# An antibody Fv against a CopY family regulator, variant by variant

An arginine on a loop stood out at this site, offering both a positive charge to pair with and a long side chain to lean against. It belonged to our target, a CopY family transcriptional regulator from Eubacteriales. Nothing here was tested at the bench; every structure and every effect on binding was a computed prediction.

The target: MRTRLSQTEHEIMEFFWDAQKEYDFKELMQHFNEDGGKEWKKQTLNTFLSRLLDKGLLKRRMEGRKAYYRYRLDRKQYEQEKAKEVLENGYDGKISHFIAALTGNDSISDADEQELMEYIQKM

The starting Fv: VH: QVQLQQSGPRLVRPSQTLSLTCAISGDSISNVYHEWSWIRQSPSRGLEWLGRTEAGDSGDNDYAVSVKSRITVNPDTSRNQFTLQLNSVTPEDTALYYCARTGVGLSRRAFSYWGQGTLVTVSS VL: QSALTQPASVSGSPGQSITISCTGTSSNIGYDESVTWYQQHPDKAPKVLLYYVSERPSGVSSRFSGSKSGNTASLTISGLQAEDQADYHCSSLDDNGGWVFGGGTKLTVL

The two are predicted to dock like this:
Amino acid sequence: MRTRLSQTEHEIMEFFWDAQKEYDFKELMQHFNEDGGKEWKKQTLNTFLSRLLDKGLLKRRMEGRKAYYRYRLDRKQYEQEKAKEVLENGYDGKISHFIAALTGNDSISDADEQELMEYIQKM
Amino acid sequence: QVQLQQSGPRLVRPSQTLSLTCAISGDSISNVYHEWSWIRQSPSRGLEWLGRTEAGDSGDNDYAVSVKSRITVNPDTSRNQFTLQLNSVTPEDTALYYCARTGVGLSRRAFSYWGQGTLVTVSS
Amino acid sequence: QSALTQPASVSGSPGQSITISCTGTSSNIGYDESVTWYQQHPDKAPKVLLYYVSERPSGVSSRFSGSKSGNTASLTISGLQAEDQADYHCSSLDDNGGWVFGGGTKLTVL
């Protein structure tokens, strides 16, 4: 099994990426259960958070006995890593190979080419 | 290509502080996708992860419980290196010390790059 | 001593298959997907053989395979060769984001 986000893990990361602050465990339980309609036990949320810590997508700090969580990679950084992994795993790390696979022939449309050139110029 | 070059003393007296340095080439200590650790190896304990640092904030789980009260791992971005500082050493801290890099997120969560190792003896 | 339990030694003859176990708990191997196996020859740093339980880096022979069931991960080496004689280590993340290792297994090829 590859190291990808489950649907639930992605939902948790979207919350952190939107909020852009730290949360303690109680705040997270309140958000997902009372505001989000989940019926998670503490162990369930703790398991999801531990997996996200293991993946390096969250960080935790302690203040006394209270744990605080925040994202380690922001959404842009995560999506960039995800795109690079796709290129490396199936396309020899080359954007041209990926584009060829999407088109089914080895070329891209003039419109897609222009859009890519505009991105490159803005870089 | 990524290389990790270790330096530091090979003999330390009991109760003193063990200090080692890991210099990085071919990568940046500030790379957000990479995580930098110290790992030691002894015949009696095998491989033992000691702690990590990274660009950005520290976490409470950056150090192994067994050494948490005595260890600090600090980045030095200006020199592209990181250090191990282990206080109040005893002969049980005698080991071959490695620095190593792993990935985070979708990057490979395995220690794929290791320093050359530094055998540190704690003895009077 | 070690958080993960490995046999101290295993042996096999050329051409045979051997399996090395790595047993932890539900707080590490039992839930973690980042089980890694390392091969270490004398006077060398460990080298990754398998990561994420069963994935091989490029350049690692398909003779090395891995699996996990419950709290136990396994490394299998098929078609044993003389250069496989080395120490083998397993590792896992724990549920606190720290790394734990097994005590290591010495493989002797007879």

Numbering runs sequentially along each chain shown. Binder residues carry VH or VL, and all others belong to the target.

That arginine was Arg72. At the start, it formed salt bridges with VH Glu35 and VH Glu54 and lay against VH Val104. CDR-H2 ran beside the basic strand residues Lys59, Arg60 and Arg70, CDR-H3 reached the helix bearing Glu81, and VL gathered around Asp54. Each trial altered the best design so far, which I call the template.

## 1. VH Asp57Tyr and VL Glu55Tyr

Here VH Asp57Tyr with VL Glu55Tyr lowered predicted binding. The CDR-H2 aspartate had paired with Arg70 and hydrogen-bonded to Lys59 through its backbone, while the VL glutamate only grazed Arg2. The variant could not be placed reliably, so a poor fit for the bulky rings was only a guess.

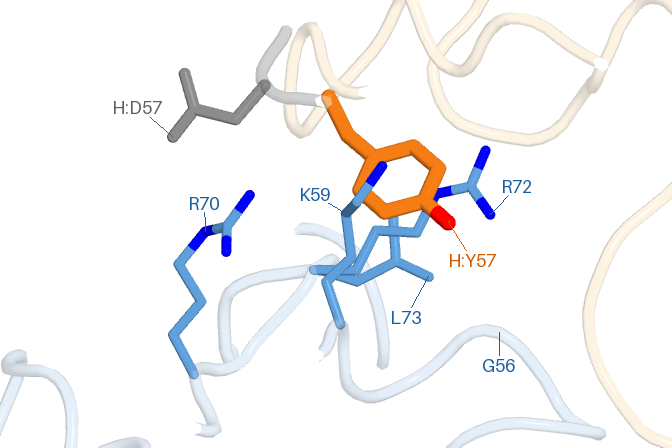
VH Asp57Tyr near Lys59, Arg70 and Arg72, with the old side chain gray, the new one orange and target residues blue. Each close-up shows one of several predicted models, with close polar atoms joined by dashes; the text counts only contacts that most of the models share.

## 2. VH His34Asp and VH Gly105Leu

The way I saw it, VH His34Asp with VH Gly105Leu was a loss for predicted binding. The histidine had merely brushed Arg72, but the CDR-H3 glycine had bonded backbone to backbone with Lys55. Such a close approach may leave little room for a side chain, though no dependable structure emerged to show it.

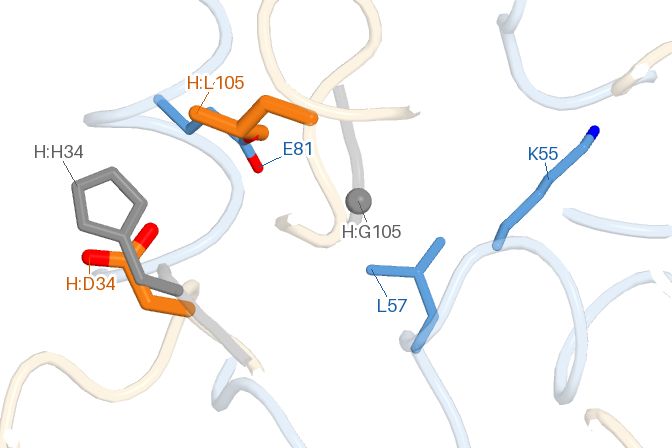
VH Gly105Leu and VH His34Asp, with Lys55, Leu57 and Glu81.

## 3. VH Glu54Gln and VL Asn96Trp

Following VH Glu54Gln and VL Asn96Trp, the binder was expected to hold the target less tightly. The CDR-H2 glutamate had bridged Lys59 and Arg72, and the CDR-L3 asparagine had hydrogen-bonded to Arg60. Glutamine keeps glutamate's shape without its charge, a plausible cost here, but the pose was uncertain and tryptophan could also have been responsible.

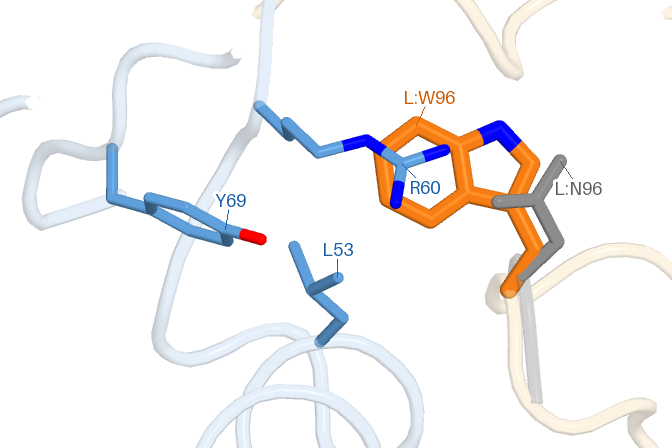
VL Asn96Trp beside Leu53, Arg60 and Tyr69.

## 4. VH Tyr33Leu and VH Glu54Tyr

Here VH Tyr33Leu with VH Glu54Tyr weakened modelled binding. The CDR-H1 tyrosine had rested on Leu73, Gln77 and Glu81 and hydrogen-bonded to the Gln77 backbone. Leucine has no hydroxyl to offer, and the other change again removed the acid facing Lys59 and Arg72. Either might have mattered; the new contacts remained unresolved.

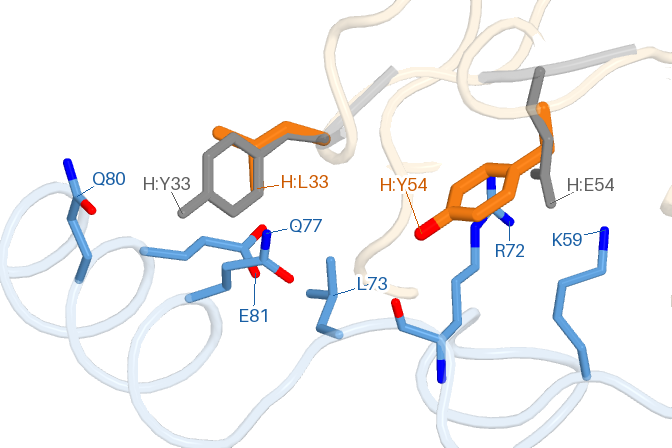
VH Tyr33Leu and VH Glu54Tyr among Lys59, Arg72, Leu73, Gln77 and Glu81.

## 5. VH Val104Gly and VL Gly97Asp

To my eye, VH Val104Gly with VL Gly97Asp was a setback for computed binding. The first removed the CDR-H3 side chain lying against Arg72, and the second put an acid where glycine had skimmed Asp54. Lost packing and charge repulsion were both reasonable suspects, with no trustworthy pose to decide between them.

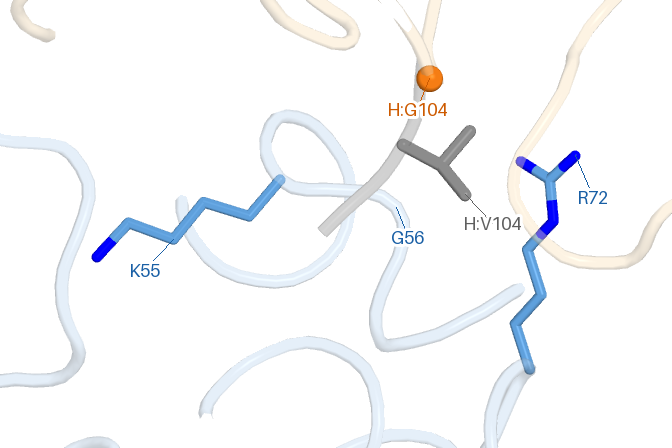
VH Val104Gly near Lys55, Gly56 and Arg72.

## 6. VH Val104Leu and VH Leu106Met

After VH Val104Leu and VH Leu106Met, the predicted grip was looser. In CDR-H3, the valine had met Arg72, and the leucine had nestled among Thr3, Tyr78, Glu81 and Lys82. Both replacements stayed hydrophobic, which suggested that shape mattered at one or both positions, although the variant's placement was unclear.

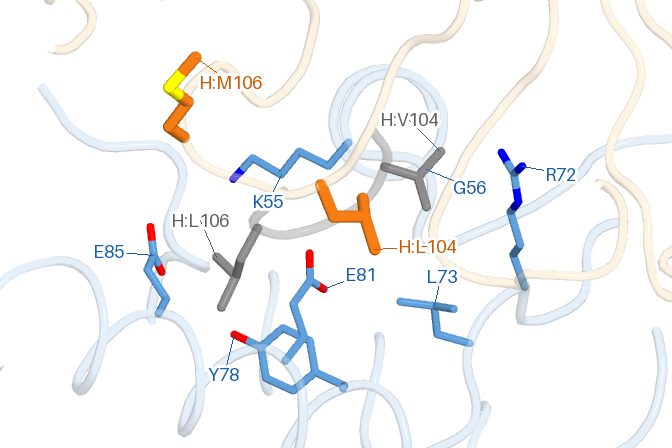
VH Val104Leu and VH Leu106Met, with Arg72, Leu73, Tyr78 and Glu81.

## 7. VH Ser58Tyr and VL Tyr31Gln

Here VH Ser58Tyr with VL Tyr31Gln raised predicted binding, and both entered the template. The CDR-H2 serine had hardly reached the target. Tyrosine spread across Glu22, Lys59, Arg61, Tyr69 and Arg70, hydrogen-bonding to Glu22 and the Tyr68 backbone.

In CDR-L1, glutamine gave up the old tyrosine's packing and its bond to Asp54, keeping only a glancing touch on Arg51. Elsewhere, VH Arg108 gained a salt bridge to Glu88. The new ring looked the likelier source of the gain, but neither change was tried alone.

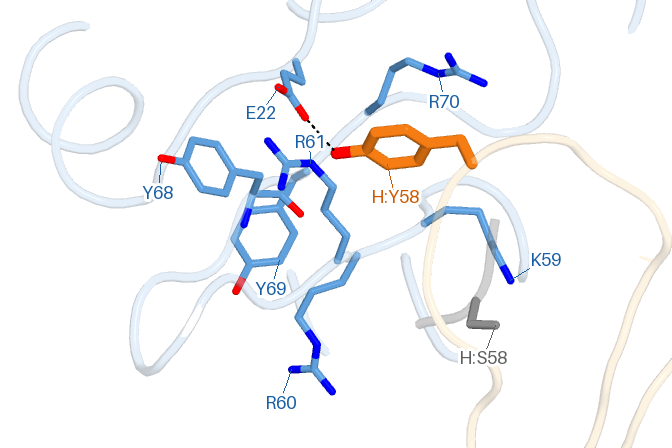
VH Ser58Tyr among Glu22, Lys59, Arg61, Tyr68, Tyr69 and Arg70.

## 8. VH His34Trp and VH Asp60Trp

As I read it, VH His34Trp with VH Asp60Trp was a large loss for predicted binding. In this template, the histidine's backbone bonded to Arg72, while the aspartate lay against Arg61 and bonded to the backbones of Arg60 and Met62. Bulky indoles may have disrupted these close approaches, but no credible arrangement was found.

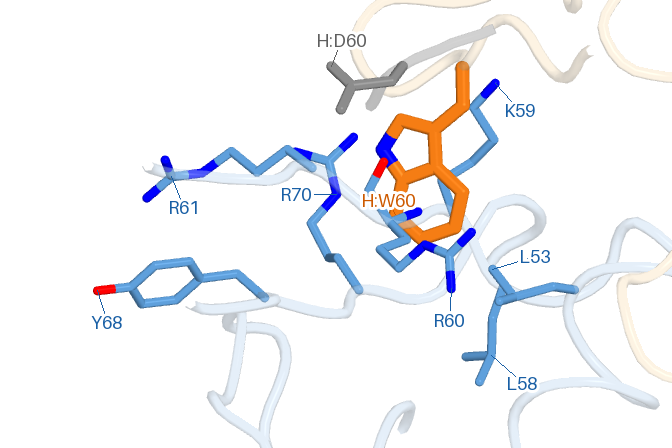
VH Asp60Trp near Lys59, Arg60, Arg61 and Arg70.

## 9. VH Tyr58His and VL Gly98Lys

Following VH Tyr58His and VL Gly98Lys, the binder was predicted to bind less tightly. Histidine kept none of the tyrosine's contacts, and VL position 98 had no lasting partner before or after. The pose shifted, and VH Asp60 replaced VH Asp57 as the partner of Arg70. I suspected that the larger ring had supported the earlier pose.

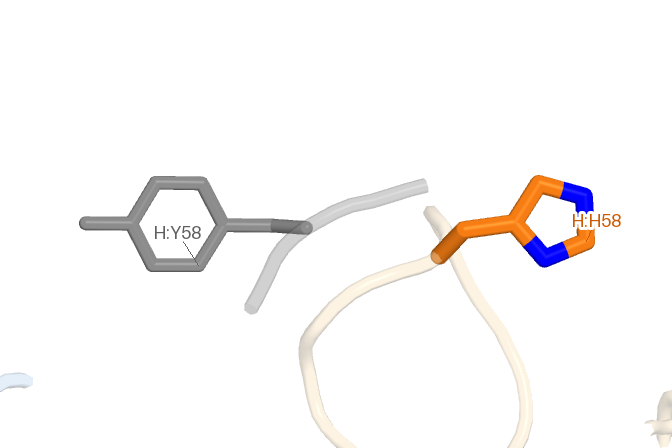
VH Tyr58His, with no target residue near enough to draw.

## 10. VH Asp57Ser and VL Asp32Arg

Here VH Asp57Ser with VL Asp32Arg strengthened computed binding, and both were carried forward. The CDR-L1 aspartate had only grazed Arg51; arginine lay against Leu53 and formed a salt bridge with Asp54, despite approaching the like-charged Arg60. The serine surrendered the Arg70 salt bridge and just brushed Asp74.

The binder also moved, taking VH Tyr58 away from Glu22 and bringing VH Glu54 against Lys59. A better charge match at Asp54 may have helped, but the movement made credit hard to assign.

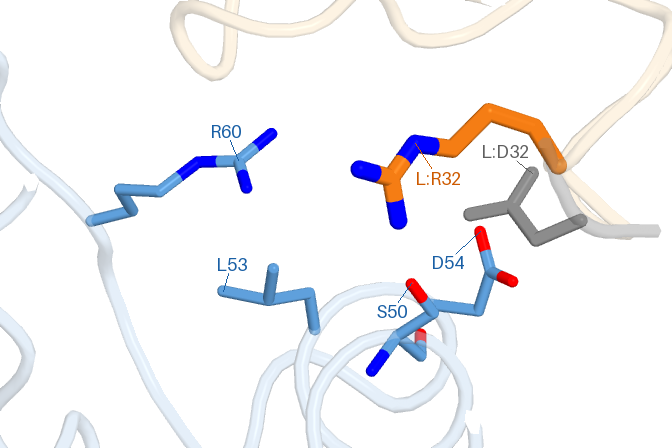
VL Asp32Arg beside Ser50, Leu53, Asp54 and Arg60.

## 11. VH Tyr58Trp and VL Tyr52Trp

The way I saw it, VH Tyr58Trp with VL Tyr52Trp made little difference to predicted binding, and the template stayed. The VH tryptophan kept contact with Arg70 and Tyr71, adding Lys21 and a bond to the Tyr71 backbone. The CDR-L2 tryptophan extended from Arg2 to Thr3, Asp54 and Lys55 but lost a bond to the Asp54 backbone. The broader contact brought no evident benefit.

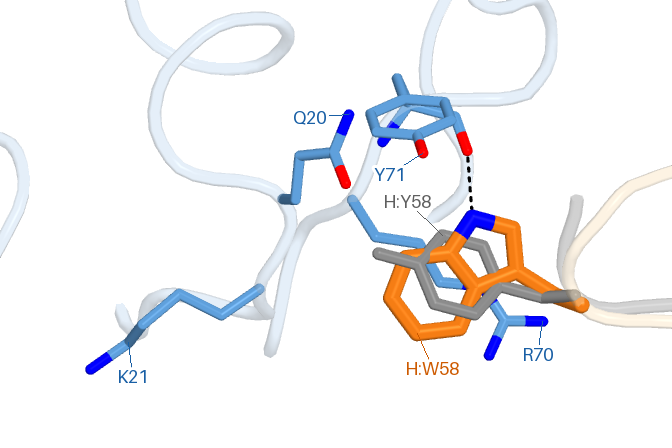
VH Tyr58Trp with Gln20, Lys21, Arg70 and Tyr71.

## 12. VH Gly105Asn and VL Leu93Val

With VH Gly105Asn and VL Leu93Val, the expected hold on the target weakened. Asparagine preserved the backbone bond to Lys55 and added contacts with Leu57 and Glu81, while valine lost the leucine's light touch on Leu53 and Asp54. Nearby, hydrogen bonds from VH Arg109 to Leu53 and from the VL Ser34 backbone to Asp54 disappeared. Those losses perhaps outweighed the local gains.

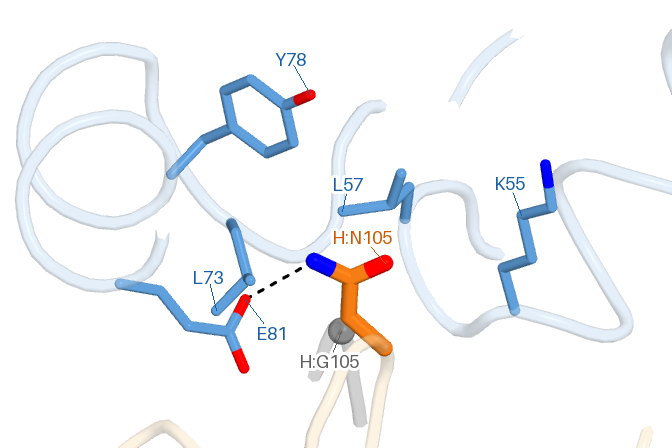
VH Gly105Asn among Lys55, Leu57, Tyr78 and Glu81.

## 13. VH Tyr33Arg and VH Val104Ile

Here VH Tyr33Arg with VH Val104Ile reduced modelled binding. Arginine gained a salt bridge to Glu81, but abandoned Leu73 and Gln77 and came near the positive Lys84. Isoleucine touched Gly56, Arg72 and Leu73 as valine had, while VH Glu54 lost its packing against Lys59 and Arg72. I inferred that a salt bridge was a poor trade for the ring.

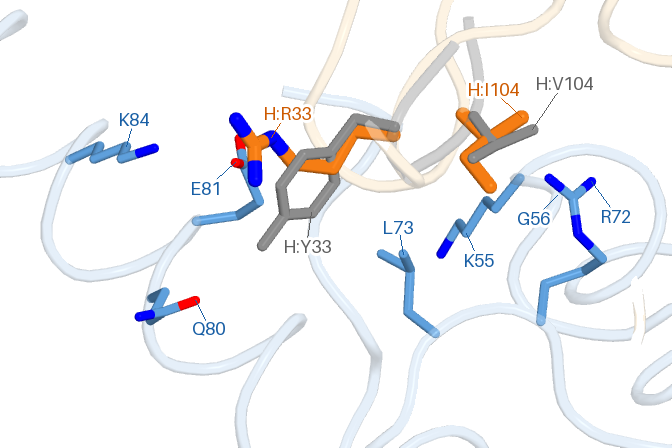
VH Tyr33Arg and VH Val104Ile, with Gly56, Arg72, Leu73, Glu81 and Lys84.

## 14. VL Arg32Phe and VL Gly97Leu

To my eye, VL Arg32Phe with VL Gly97Leu was a gain for predicted binding, and both joined the template. Phenylalanine rested against Asp54, giving up the salt bridge but also removing a positive charge near Arg60. In CDR-L3, where glycine had made no stable contact, leucine reached Leu53, Lys59 and Arg60. VL Gln31 also gained a hydrogen bond to Ser50. Even charged side chains have nonpolar stems, which may explain why hydrophobic residues suited this patch.

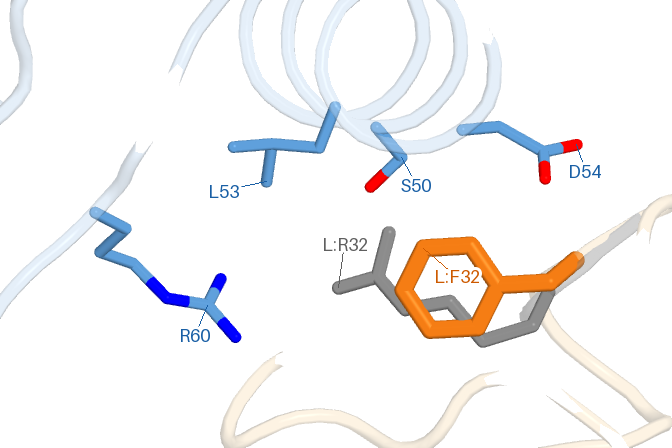
VL Arg32Phe beside Ser50, Leu53, Asp54 and Arg60.

## 15. VH Val32Asn and VL Ser34His

Following VH Val32Asn and VL Ser34His, the binder was predicted to bind far less tightly. The CDR-H1 valine had touched Gln77 and bonded through its backbone to Arg72. The CDR-L1 serine had hydrogen-bonded to both the backbone and side chain of Asp54. Histidine was possibly too large for that niche, though the variant gave no reliable structure.

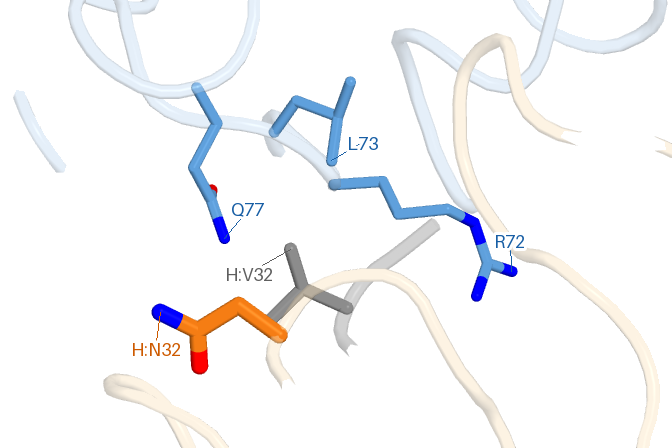
VH Val32Asn near Arg72, Leu73 and Gln77.

## 16. VH Val104Tyr and VL Ser34Ile

Here VH Val104Tyr with VL Ser34Ile sharply lowered computed binding. Tyrosine brought a large ring where valine had fitted against Gly56, Arg72 and Leu73, and isoleucine removed the hydroxyl facing Asp54. With the pose unresolved, crowding and lost hydrogen bonding both remained conjectures.

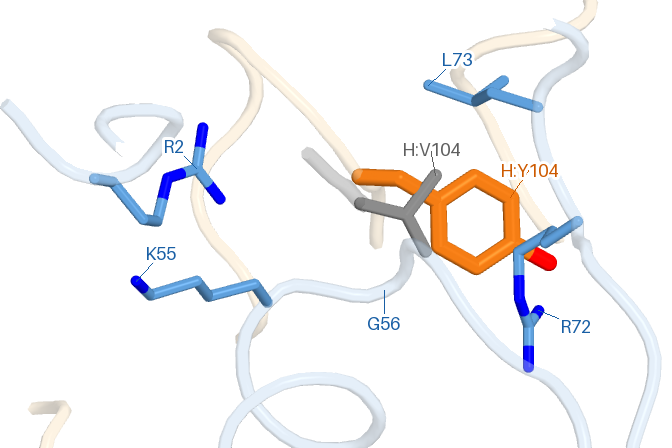
VH Val104Tyr among Lys55, Gly56, Arg72 and Leu73.

## 17. VH Tyr58Val and VH Ser107Arg

As I read it, VH Tyr58Val with VH Ser107Arg was a non-event for predicted binding, and neither was kept. Valine let go of Arg70. In CDR-H3, arginine replaced the serine's backbone bond to Glu81 with a salt bridge, but sat near Lys84. The effects may have cancelled, or the tyrosine may have mattered less since the shift in trial 10.

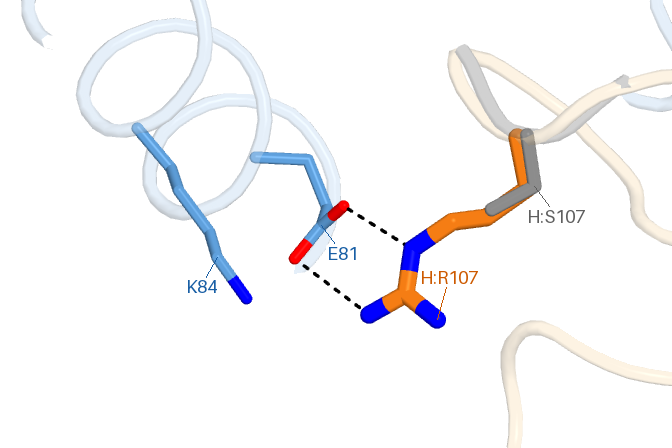
VH Ser107Arg with Glu81 and Lys84.

## What this target wants from a binder

The best design was the template from trial 14, carrying VH Asp57Ser, VH Ser58Tyr, VL Tyr31Gln, VL Asp32Phe and VL Gly97Leu relative to the start. It ranked far above the start in predicted binding, with a confidently modelled interface.

Its sequence: VH: QVQLQQSGPRLVRPSQTLSLTCAISGDSISNVYHEWSWIRQSPSRGLEWLGRTEAGSYGDNDYAVSVKSRITVNPDTSRNQFTLQLNSVTPEDTALYYCARTGVGLSRRAFSYWGQGTLVTVSS VL: QSALTQPASVSGSPGQSITISCTGTSSNIGQFESVTWYQQHPDKAPKVLLYYVSERPSGVSSRFSGSKSGNTASLTISGLQAEDQADYHCSSLDDNLGWVFGGGTKLTVL

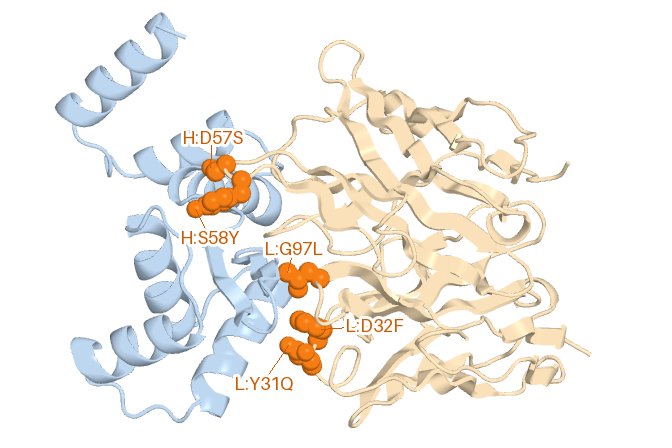
The whole final complex, with the target pale blue, the binder pale orange and side chains that differ from the start as orange spheres.

Because changes came in pairs, the lessons for single positions are inferences. Around Arg72, the predictions favored acids at VH positions 35 and 54, with a compact valine at VH 104. VH Asp60 and VH Asp62 extended that acidic face toward Lys59. Toward the Glu81 helix, the preferred designs kept VH Tyr33 and VH Leu106, while VH Gly105 met the Lys55 backbone.

Around Leu53 and Asp54, the predictions favored the small, hydrogen-bonding VL Ser34 alongside hydrophobic packing from VL Phe32 and VL Leu97. VH position 58 appeared tolerant in the final pose.

They argued against neutralizing VH Glu54, resizing VH Val104, replacing the ring of VH Tyr33, or adding bulk at VH Asp60, VH Gly105 or VL Ser34. An extra contact or salt bridge was no guarantee of tighter predicted binding, especially when neighboring contacts gave way.